The target was a MoaD family protein from Thermoprotei.

Target sequence: MNRSVKVKIKVYMTLPETLGWKEKIIELPRDKSTFRDLLDKLEDIKKIKDDLEKKGWRLIILVNGKHIEFLNGMDTVLNDGDEIAIFPPAAGG

Starting antibody Fv (heavy chain H: and light chain L:, each numbered sequentially): VH: EVQLLESGGGLEQPGGSLRLSCVVSGFTISNYWMNWVRQAPGKGLEWVAIIAPGEDLTYHADSVKGRFTISRDDSKNTLFLQMNNLRAEDTAVYYCTTQKYTGGYFTYDFWGQGTLVTVSS VL: DIVMTQSPLSLPVSPGEPASISCRSTQSLLFNGKNYLDWYLQKPGQSPQLLIYLASKRASGVPDRFSGSGSGTYFTLKISRVEAEDFGVYYCVQGMDTSSTFGQGTKLEIK

Predicted starting complex, target first:
């Protein structure tokens, strides 16, 4: 029985420079494996997300290519092997 | 003036390979989501693949997964589609297109004129 | 997977007459007050062009004779008075994820 979930997080465009990293693999307990639980381990991302939302802007967050807003938002349950991609709010197009 | 120019289409046999290119002028693709969309003769549009800004995040339609690979070279402002193990049902005009993202979803913005791929024995 | 179904598939119309095209999805496209449904027109020999986004908003440069409506799983594109340049194939497209799903197309053609 798998006790944990491993997810890969990649950050794109200007985020690597701001954060000082490009990708991480994060391990979460199976029973605490929501996107909210993930952000609790990524305080730098959590701060950027909160700061942008105060200004009316949103990070673009994909879970296996699907926008998190069309899943369960912060309460989206993550599965082992999930790939999460995070972009700044894009001005392009 | 924005222009997307596809090339590399042609006639191939089943099991063969082709590489499509899309050279973009009039804007810089580096911050844009780029797509291939195809249209079989007399049929509707079918999304094929998308590549994010950053060159290493891609998604492919199930019908082409494992056979087609989208890629980009932002220094040359060019999008690619490597097509391997071609099948007759891959016969279509292939369009290069941009997407823009606003408010949590994508719309298609600029389109090329297309390049024809024909797969027949 | 979201399936988009258009009706009719062929719509003969004379210039000057109204036209109405419908689109149905197998899942709701309504999320957080917005309907993620777009309409495109592909004129003969041309690439598709965006007409309507978010179900009802006209893209830049699109005449006001085009209007979109609907919510959830059922959407309508209307042309109040068809012009010669409006003939072609109309597609509805869901915008809920990175993999787009197109309707089959509705061919608007001269009666």
């Amino acid at each position: 029985m798998n006790r944990s979930v491993k997810v890969k997080i990649k950050v794109y465009m200007t985020l690597p420079e701001t954060l000082g990293w490009k990708e991480k693999i994060i391990e979460l307990p199976r029973d605490k494996s929501t996107f909210r639980d993930l952000l609790d381990k990524l305080e730098d991302i959590k701060k950027i997300k909160d700061d942008l939302e105060k200004k009316g802007w949103r990070l673009i967050i994909l879970v296996n290519g699907k926008h998190i807003e069309f899943l369960n938002g912060m309460d989206t349950v993550l599965n082992d092997g999930d790939e999460i991609a995070i972009f700044p709010p894009a001005a392009g197009g | 003036e924005v222009q997307l120019l596809e090339s590399g289409g042609g006639l191939e046999q089943p099991g063969g390979s082709l590489r499509l290119s899309c050279v973009v002028s009039g804007f810089t693709i580096s911050n844009y989501w780029m797509n291939w969309v195809r249209q079989a003769p007399g049929k509707g549009l079918e999304w094929v693949a998308i590549i994010a800004p950053g060159e290493d995040l891609t998604y492919h339609a199930d019908s082409v997964k494992g056979r087609f690979t989208i890629s980009r070279d932002d220094s040359k402002n060019t999008l690619f589609l490597q097509m391997n193990n071609l099948r007759a049902e891959d016969t279509a005009v292939y369009y290069c297109t941009t997407q823009k993202y606003t408010g949590g979803y994508f719309t298609y913005d600029f389109w090329g004129q297309g390049t024809l791929v024909t797969v027949s024995s | 997977d979201i399936v988009m179904t258009q009706s009719p598939l062929s719509l003969p119309v004379s210039p000057g007459e109204p036209a109405s095209i419908s689109c149905r999805s197998t899942q709701s496209l309504l999320f957080n007050g917005k309907n993620y449904l777009d309409w495109y027109l592909q004129k003969p020999g041309q690439s598709p062009q965006l007409l309507i986004y978010l179900a009802s908003k006209r893209a830049s440069g699109v005449p006001d004779r085009f209007s979109g409506s609907g919510s959830g799983t059922y959407f309508t594109l209307k042309i109040s008075r068809v012009e010669a340049e409006d003939f072609g194939v109309y597609y509805c497209v869901q915008g809920m994820d990175t993999s787009s799903t197109f309707g089959q197309g509705t061919k608007l053609e001269i009666k």

All structures and outcomes here were computed, and none was tested by experiment.

Round 1 tried H:Y59M in CDR-H2, where the tyrosine lay against target loop residues N64 and G65 and hydrogen-bonded to the G65 backbone. The mutation was predicted to diminish binding, and the starting design was kept. No reliable binding arrangement emerged. Glycine leaves its backbone exposed, and a flexible methionine probably covered it less well than a flat ring.

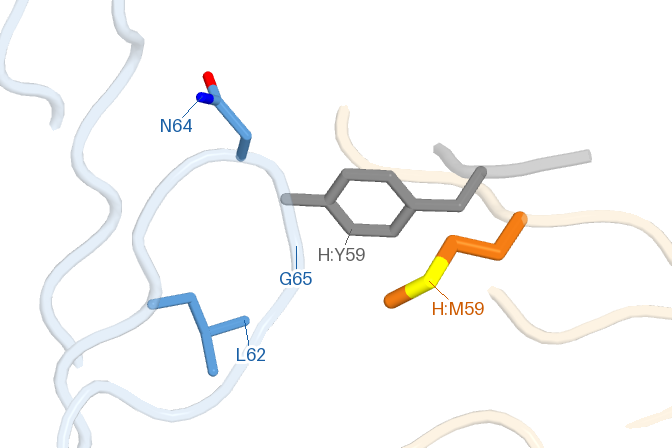
H:Y59M near target L62, N64 and G65, with the old side chain gray, the new one orange and target residues blue. Throughout, dashed lines are the polar contacts of just the one model drawn; a bond that most other predictions lack is treated as absent in the text.

Round 2 combined H:Y59E/L:D97L, replacing the same tyrosine and a CDR-L3 aspartate that touched target K66. The pair was predicted to be damaging and was dropped. The model could not place the antibody with confidence. Losing the ring or the negative charge beside the lysine could each have mattered, but the effects could not be separated.

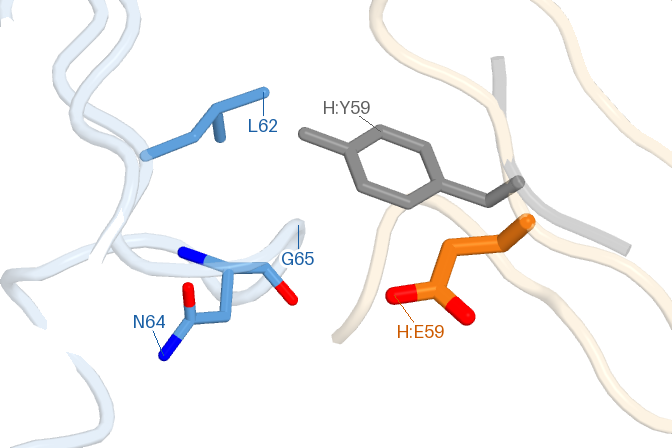
H:Y59E near target L62, N64 and G65, with the variant overlaid on the earlier pose.

In round 3, H:P53N replaced a CDR-H2 proline resting on target M13 and F87. Predicted binding diminished, so the proline stayed. The complex was too uncertain to assign contacts, but a polar amide plausibly suited these greasy neighbors poorly and left the loop less rigid.

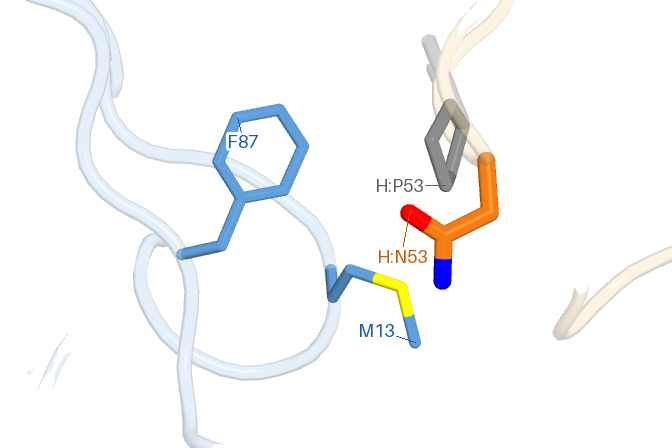
H:P53N beside target M13 and F87.

Round 4 tested H:W33Y/L:G95W. The CDR-H1 tryptophan contacted target strand residues L62 and F87, while the CDR-L3 glycine only grazed target F70. Together the mutations were predicted to diminish binding, and neither was kept. No dependable pose was found. The smaller ring may have covered less hydrophobic surface, or the added tryptophan may have crowded the interface.

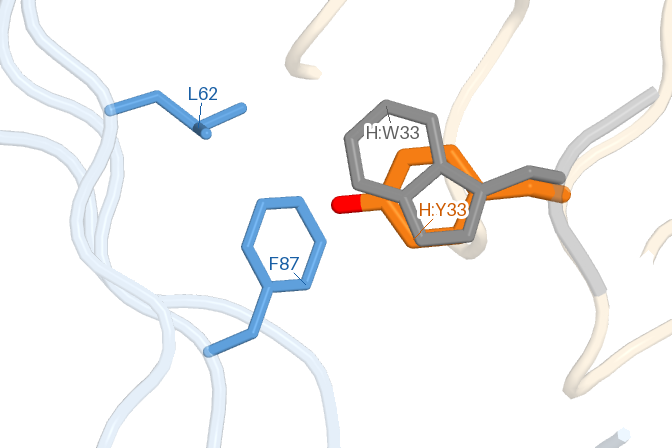
H:W33Y near target L62 and F87, with the variant overlaid on the earlier pose.

Round 5 made H:F106L in CDR-H3, where the phenylalanine leaned on target H67. This was predicted to be damaging and was discarded. The docking became uncertain, perhaps because leucine lacked a flat face to set against the histidine or to support its own loop.

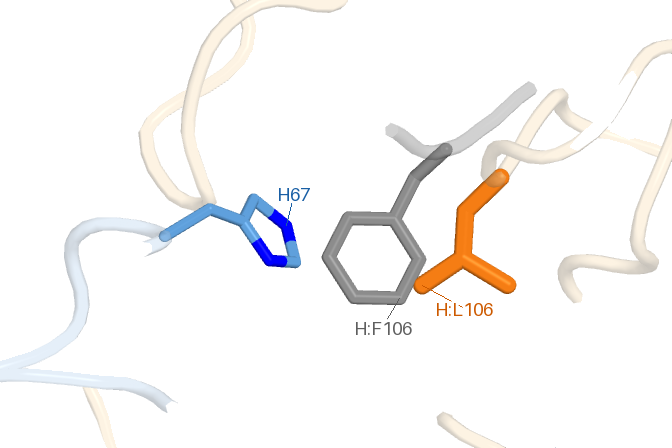
H:F106L near target H67, with the variant overlaid on the earlier pose.

Round 6 returned to the tyrosine over target N64 and G65 with H:Y59P. Binding was predicted to diminish, leaving the starting design in place. No convincing complex formed in the model. Like methionine and glutamate, proline offered no aromatic ring, and it may also have distorted the antibody backbone.

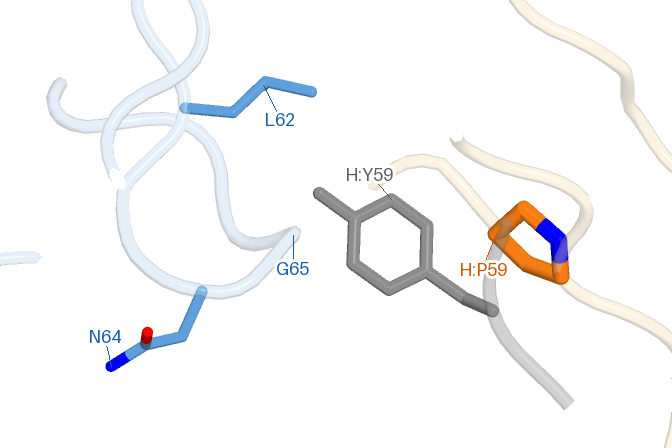
H:Y59P near target L62, N64 and G65.

In round 7, L:T98N changed a CDR-L3 threonine that hydrogen-bonded to the backbone of target G65. The swap was predicted to be damaging and was not retained. The variant had no trustworthy pose. Asparagine can also form hydrogen bonds, but its different reach may not have suited this backbone partner.

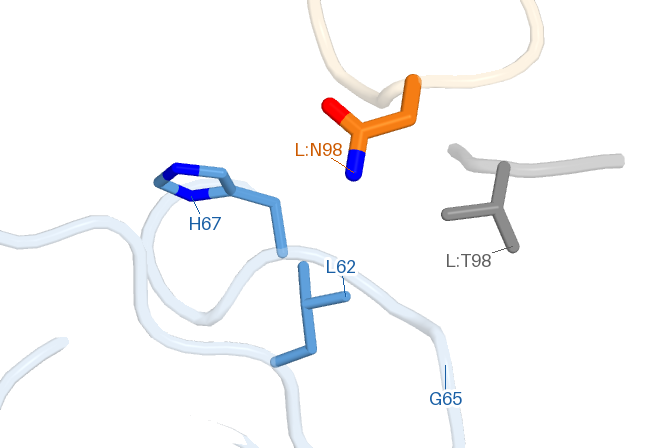
L:T98N near target L62, G65 and H67.

Round 8 tried H:W33I alone, at the tryptophan touching target L62 and F87. It was predicted to diminish binding, so the starting design remained the best design so far. Its placement was again unresolved. Hydrophobicity alone seemed insufficient, and the tyrosine variant was also consistent with a need for the broad indole.

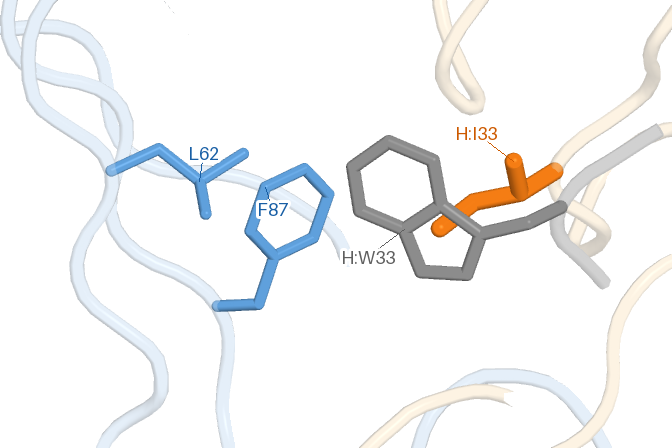
H:W33I beside target L62 and F87.

Round 9 introduced H:G104N at a CDR-H3 glycine with no lasting target contact. The mutation was predicted to boost binding, and this became the best design so far. The pose shifted, with the asparagine meeting target H67 and E69 and hydrogen-bonding to E69. A small amide likely suited these polar neighbors, where glycine had no side chain to offer.

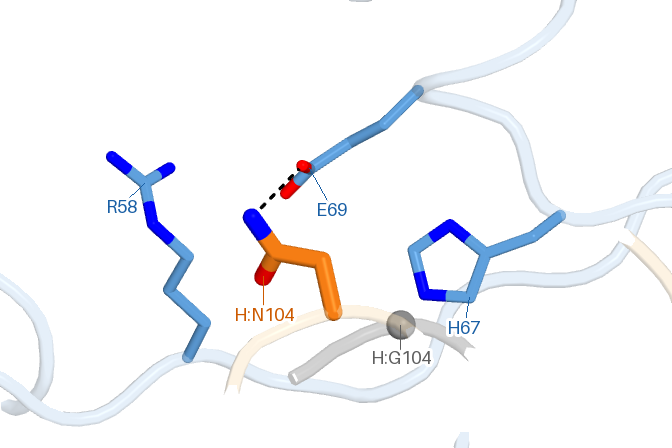
H:G104N among target R58, H67 and E69.

Round 10 added L:N32F in CDR-L1, whose asparagine had not consistently reached the target. It was predicted to be advantageous and was carried forward. The ring settled against target R58 and E69, probably using the nonpolar stretches of their long side chains. L:L29 gained contact with target F70, L:Q27 hydrogen-bonded to that residue's backbone, and H:Y59 reached target L62. Meanwhile, H:N31 left target M13, H:W33 left L62, and H:N104 lost its hydrogen bond to E69, so the gain may have reflected a wider resettling.

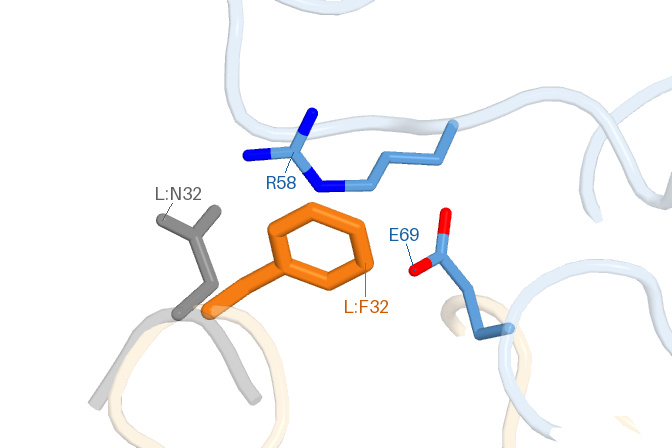
L:N32F beside target R58 and E69, with the old binder overlaid on the new pose.

In round 11, H:Y59T replaced the tyrosine that by then lay on target L62 and G65. Predicted binding diminished sharply, and the round 10 design was kept. No credible pose remained. Threonine retained a hydroxyl but lacked the ring and its reach, supporting the inference that this site needed an aromatic surface.

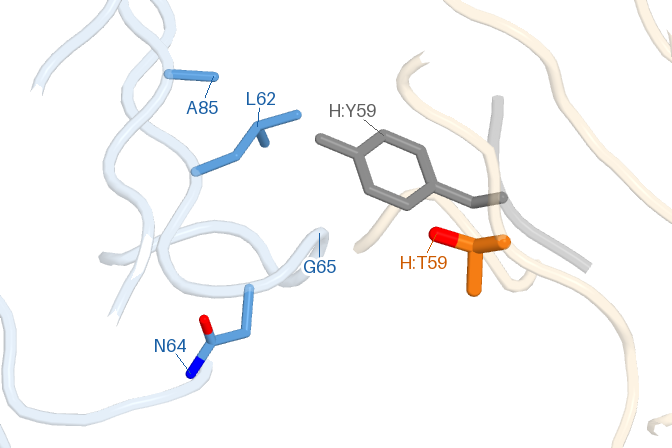
H:Y59T near target L62, N64, G65 and A85.

Round 12 tested H:E55Q at a CDR-H2 glutamate touching target Y12. The mutation was predicted to be tolerated, with about the same binding, and was not adopted. The glutamine made no persistent target contact, while framework residue L:D1 gained a salt bridge to target K66. These changes may have offset each other, or the glutamate may have contributed little in this pose.

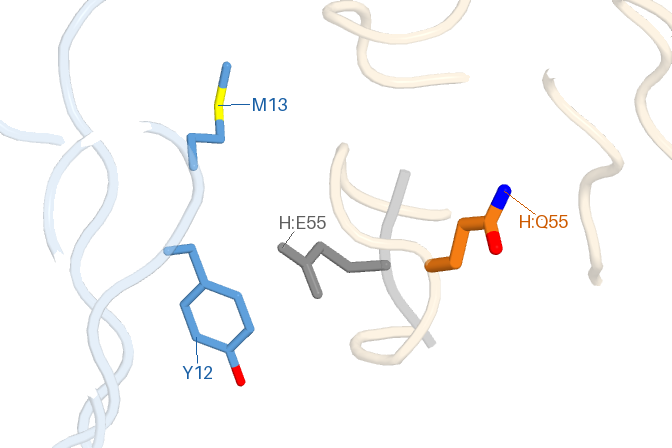
H:E55Q near target Y12 and M13.

Round 13 made L:L29F in CDR-L1, where leucine sat against target helix residue F70. This was predicted to diminish binding, and leucine was retained. The phenylalanine still touched F70, while H:Y101 moved from target I60 to target W57. The extra bulk may have nudged the interface, though the contacts did not clearly explain the loss.

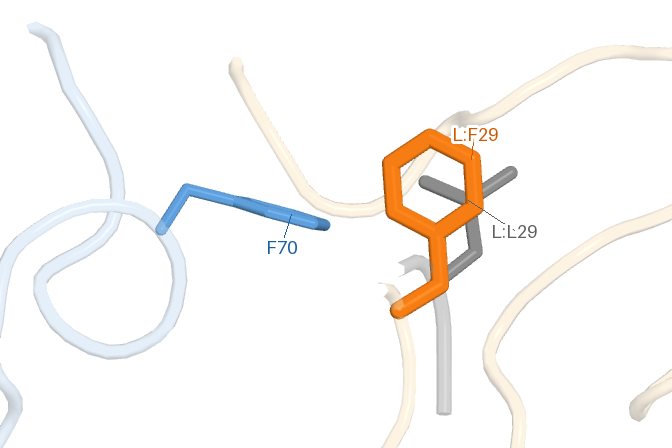
L:L29F beside target F70.

Round 14 tried H:L57W at a CDR-H2 leucine contacting target Y12 and F87. It was predicted to boost binding greatly and gave the new best design so far. The tryptophan kept both partners and extended to target L62, G65 and A85, displacing H:Y59 from L62. H:E55 gained a hydrogen bond to the target M13 backbone, and H:N104 bonded to the target G56 backbone and touched target W57. The large indole probably covered a hydrophobic patch that leucine had only partly filled.

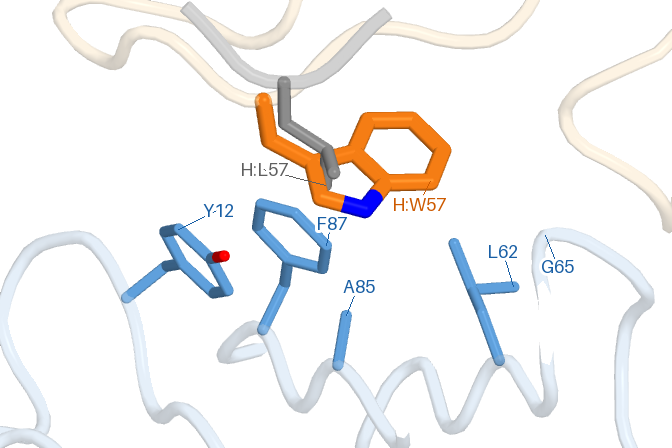
H:L57W among target Y12, L62, G65, A85 and F87.

Round 15 paired H:Y101E/H:D109V in CDR-H3. The tyrosine touched target I60, P89 and A90, while the aspartate had no regular target partner. The combination was predicted to be advantageous, and both mutations were kept. The glutamate stayed against I60 and hydrogen-bonded to the A90 backbone, while the valine also made no stable contact. H:N104 gave up its G56 backbone bond and its packing against target W57 and R58, instead touching I60 and hydrogen-bonding to H67. Better polar pairing or a changed loop shape might have helped, but neither mutation could be credited alone.

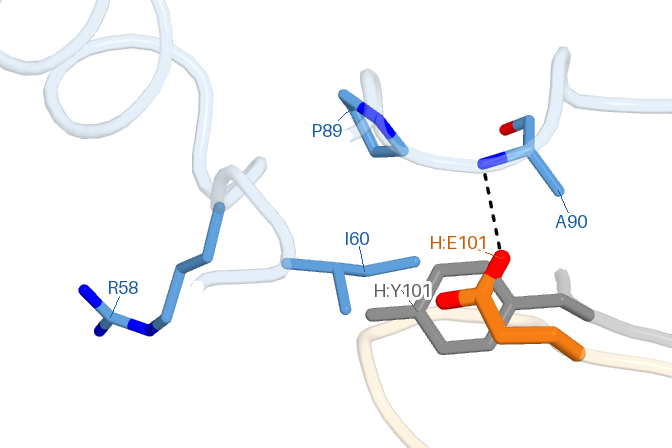
H:Y101E near target R58, I60, P89 and A90.

The best design overall carried H:L57W/H:Y101E/H:G104N/H:D109V/L:N32F. It had a confidently modelled interface and was predicted to bind far better than the start.

Final sequence: VH: EVQLLESGGGLEQPGGSLRLSCVVSGFTISNYWMNWVRQAPGKGLEWVAIIAPGEDWTYHADSVKGRFTISRDDSKNTLFLQMNNLRAEDTAVYYCTTQKETGNYFTYVFWGQGTLVTVSS VL: DIVMTQSPLSLPVSPGEPASISCRSTQSLLFFGKNYLDWYLQKPGQSPQLLIYLASKRASGVPDRFSGSGSGTYFTLKISRVEAEDFGVYYCVQGMDTSSTFGQGTKLEIK

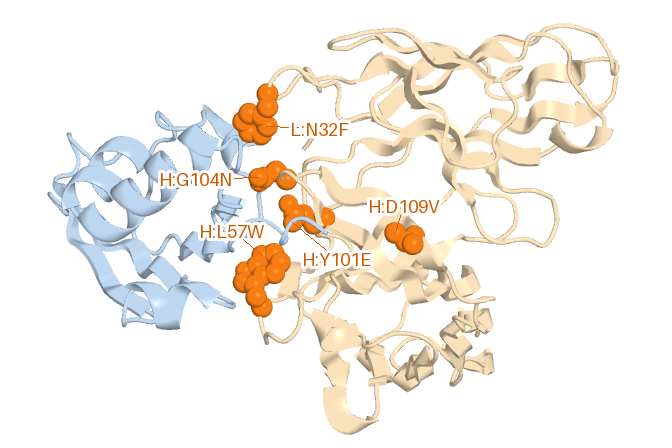
The final complex, with the target pale blue, the binder pale orange and side chains that differ from the start as orange spheres.

The predictions favored broad hydrophobic coverage of target Y12, M13, L62, A85 and F87, with tryptophans at H:57 and H:33 and proline at H:53. The target loop from G65 to H67 suited tyrosine at H:59 and backbone hydrogen bonds from L:T98 and L:D97. Target F70 was surrounded by light-chain residues including L:L29, L:F31 and L:M96, while R58 and E69 accepted a phenylalanine at L:32. In CDR-H3, the predictions favored a small amide at H:104 for H67 and the nearby backbone, phenylalanine at H:106, and glutamate at H:101, tested only alongside valine at H:109. They argued against removing the aromatic rings at H:33, H:59 or H:106, putting asparagine at H:53 or L:98, and enlarging L:29 to phenylalanine.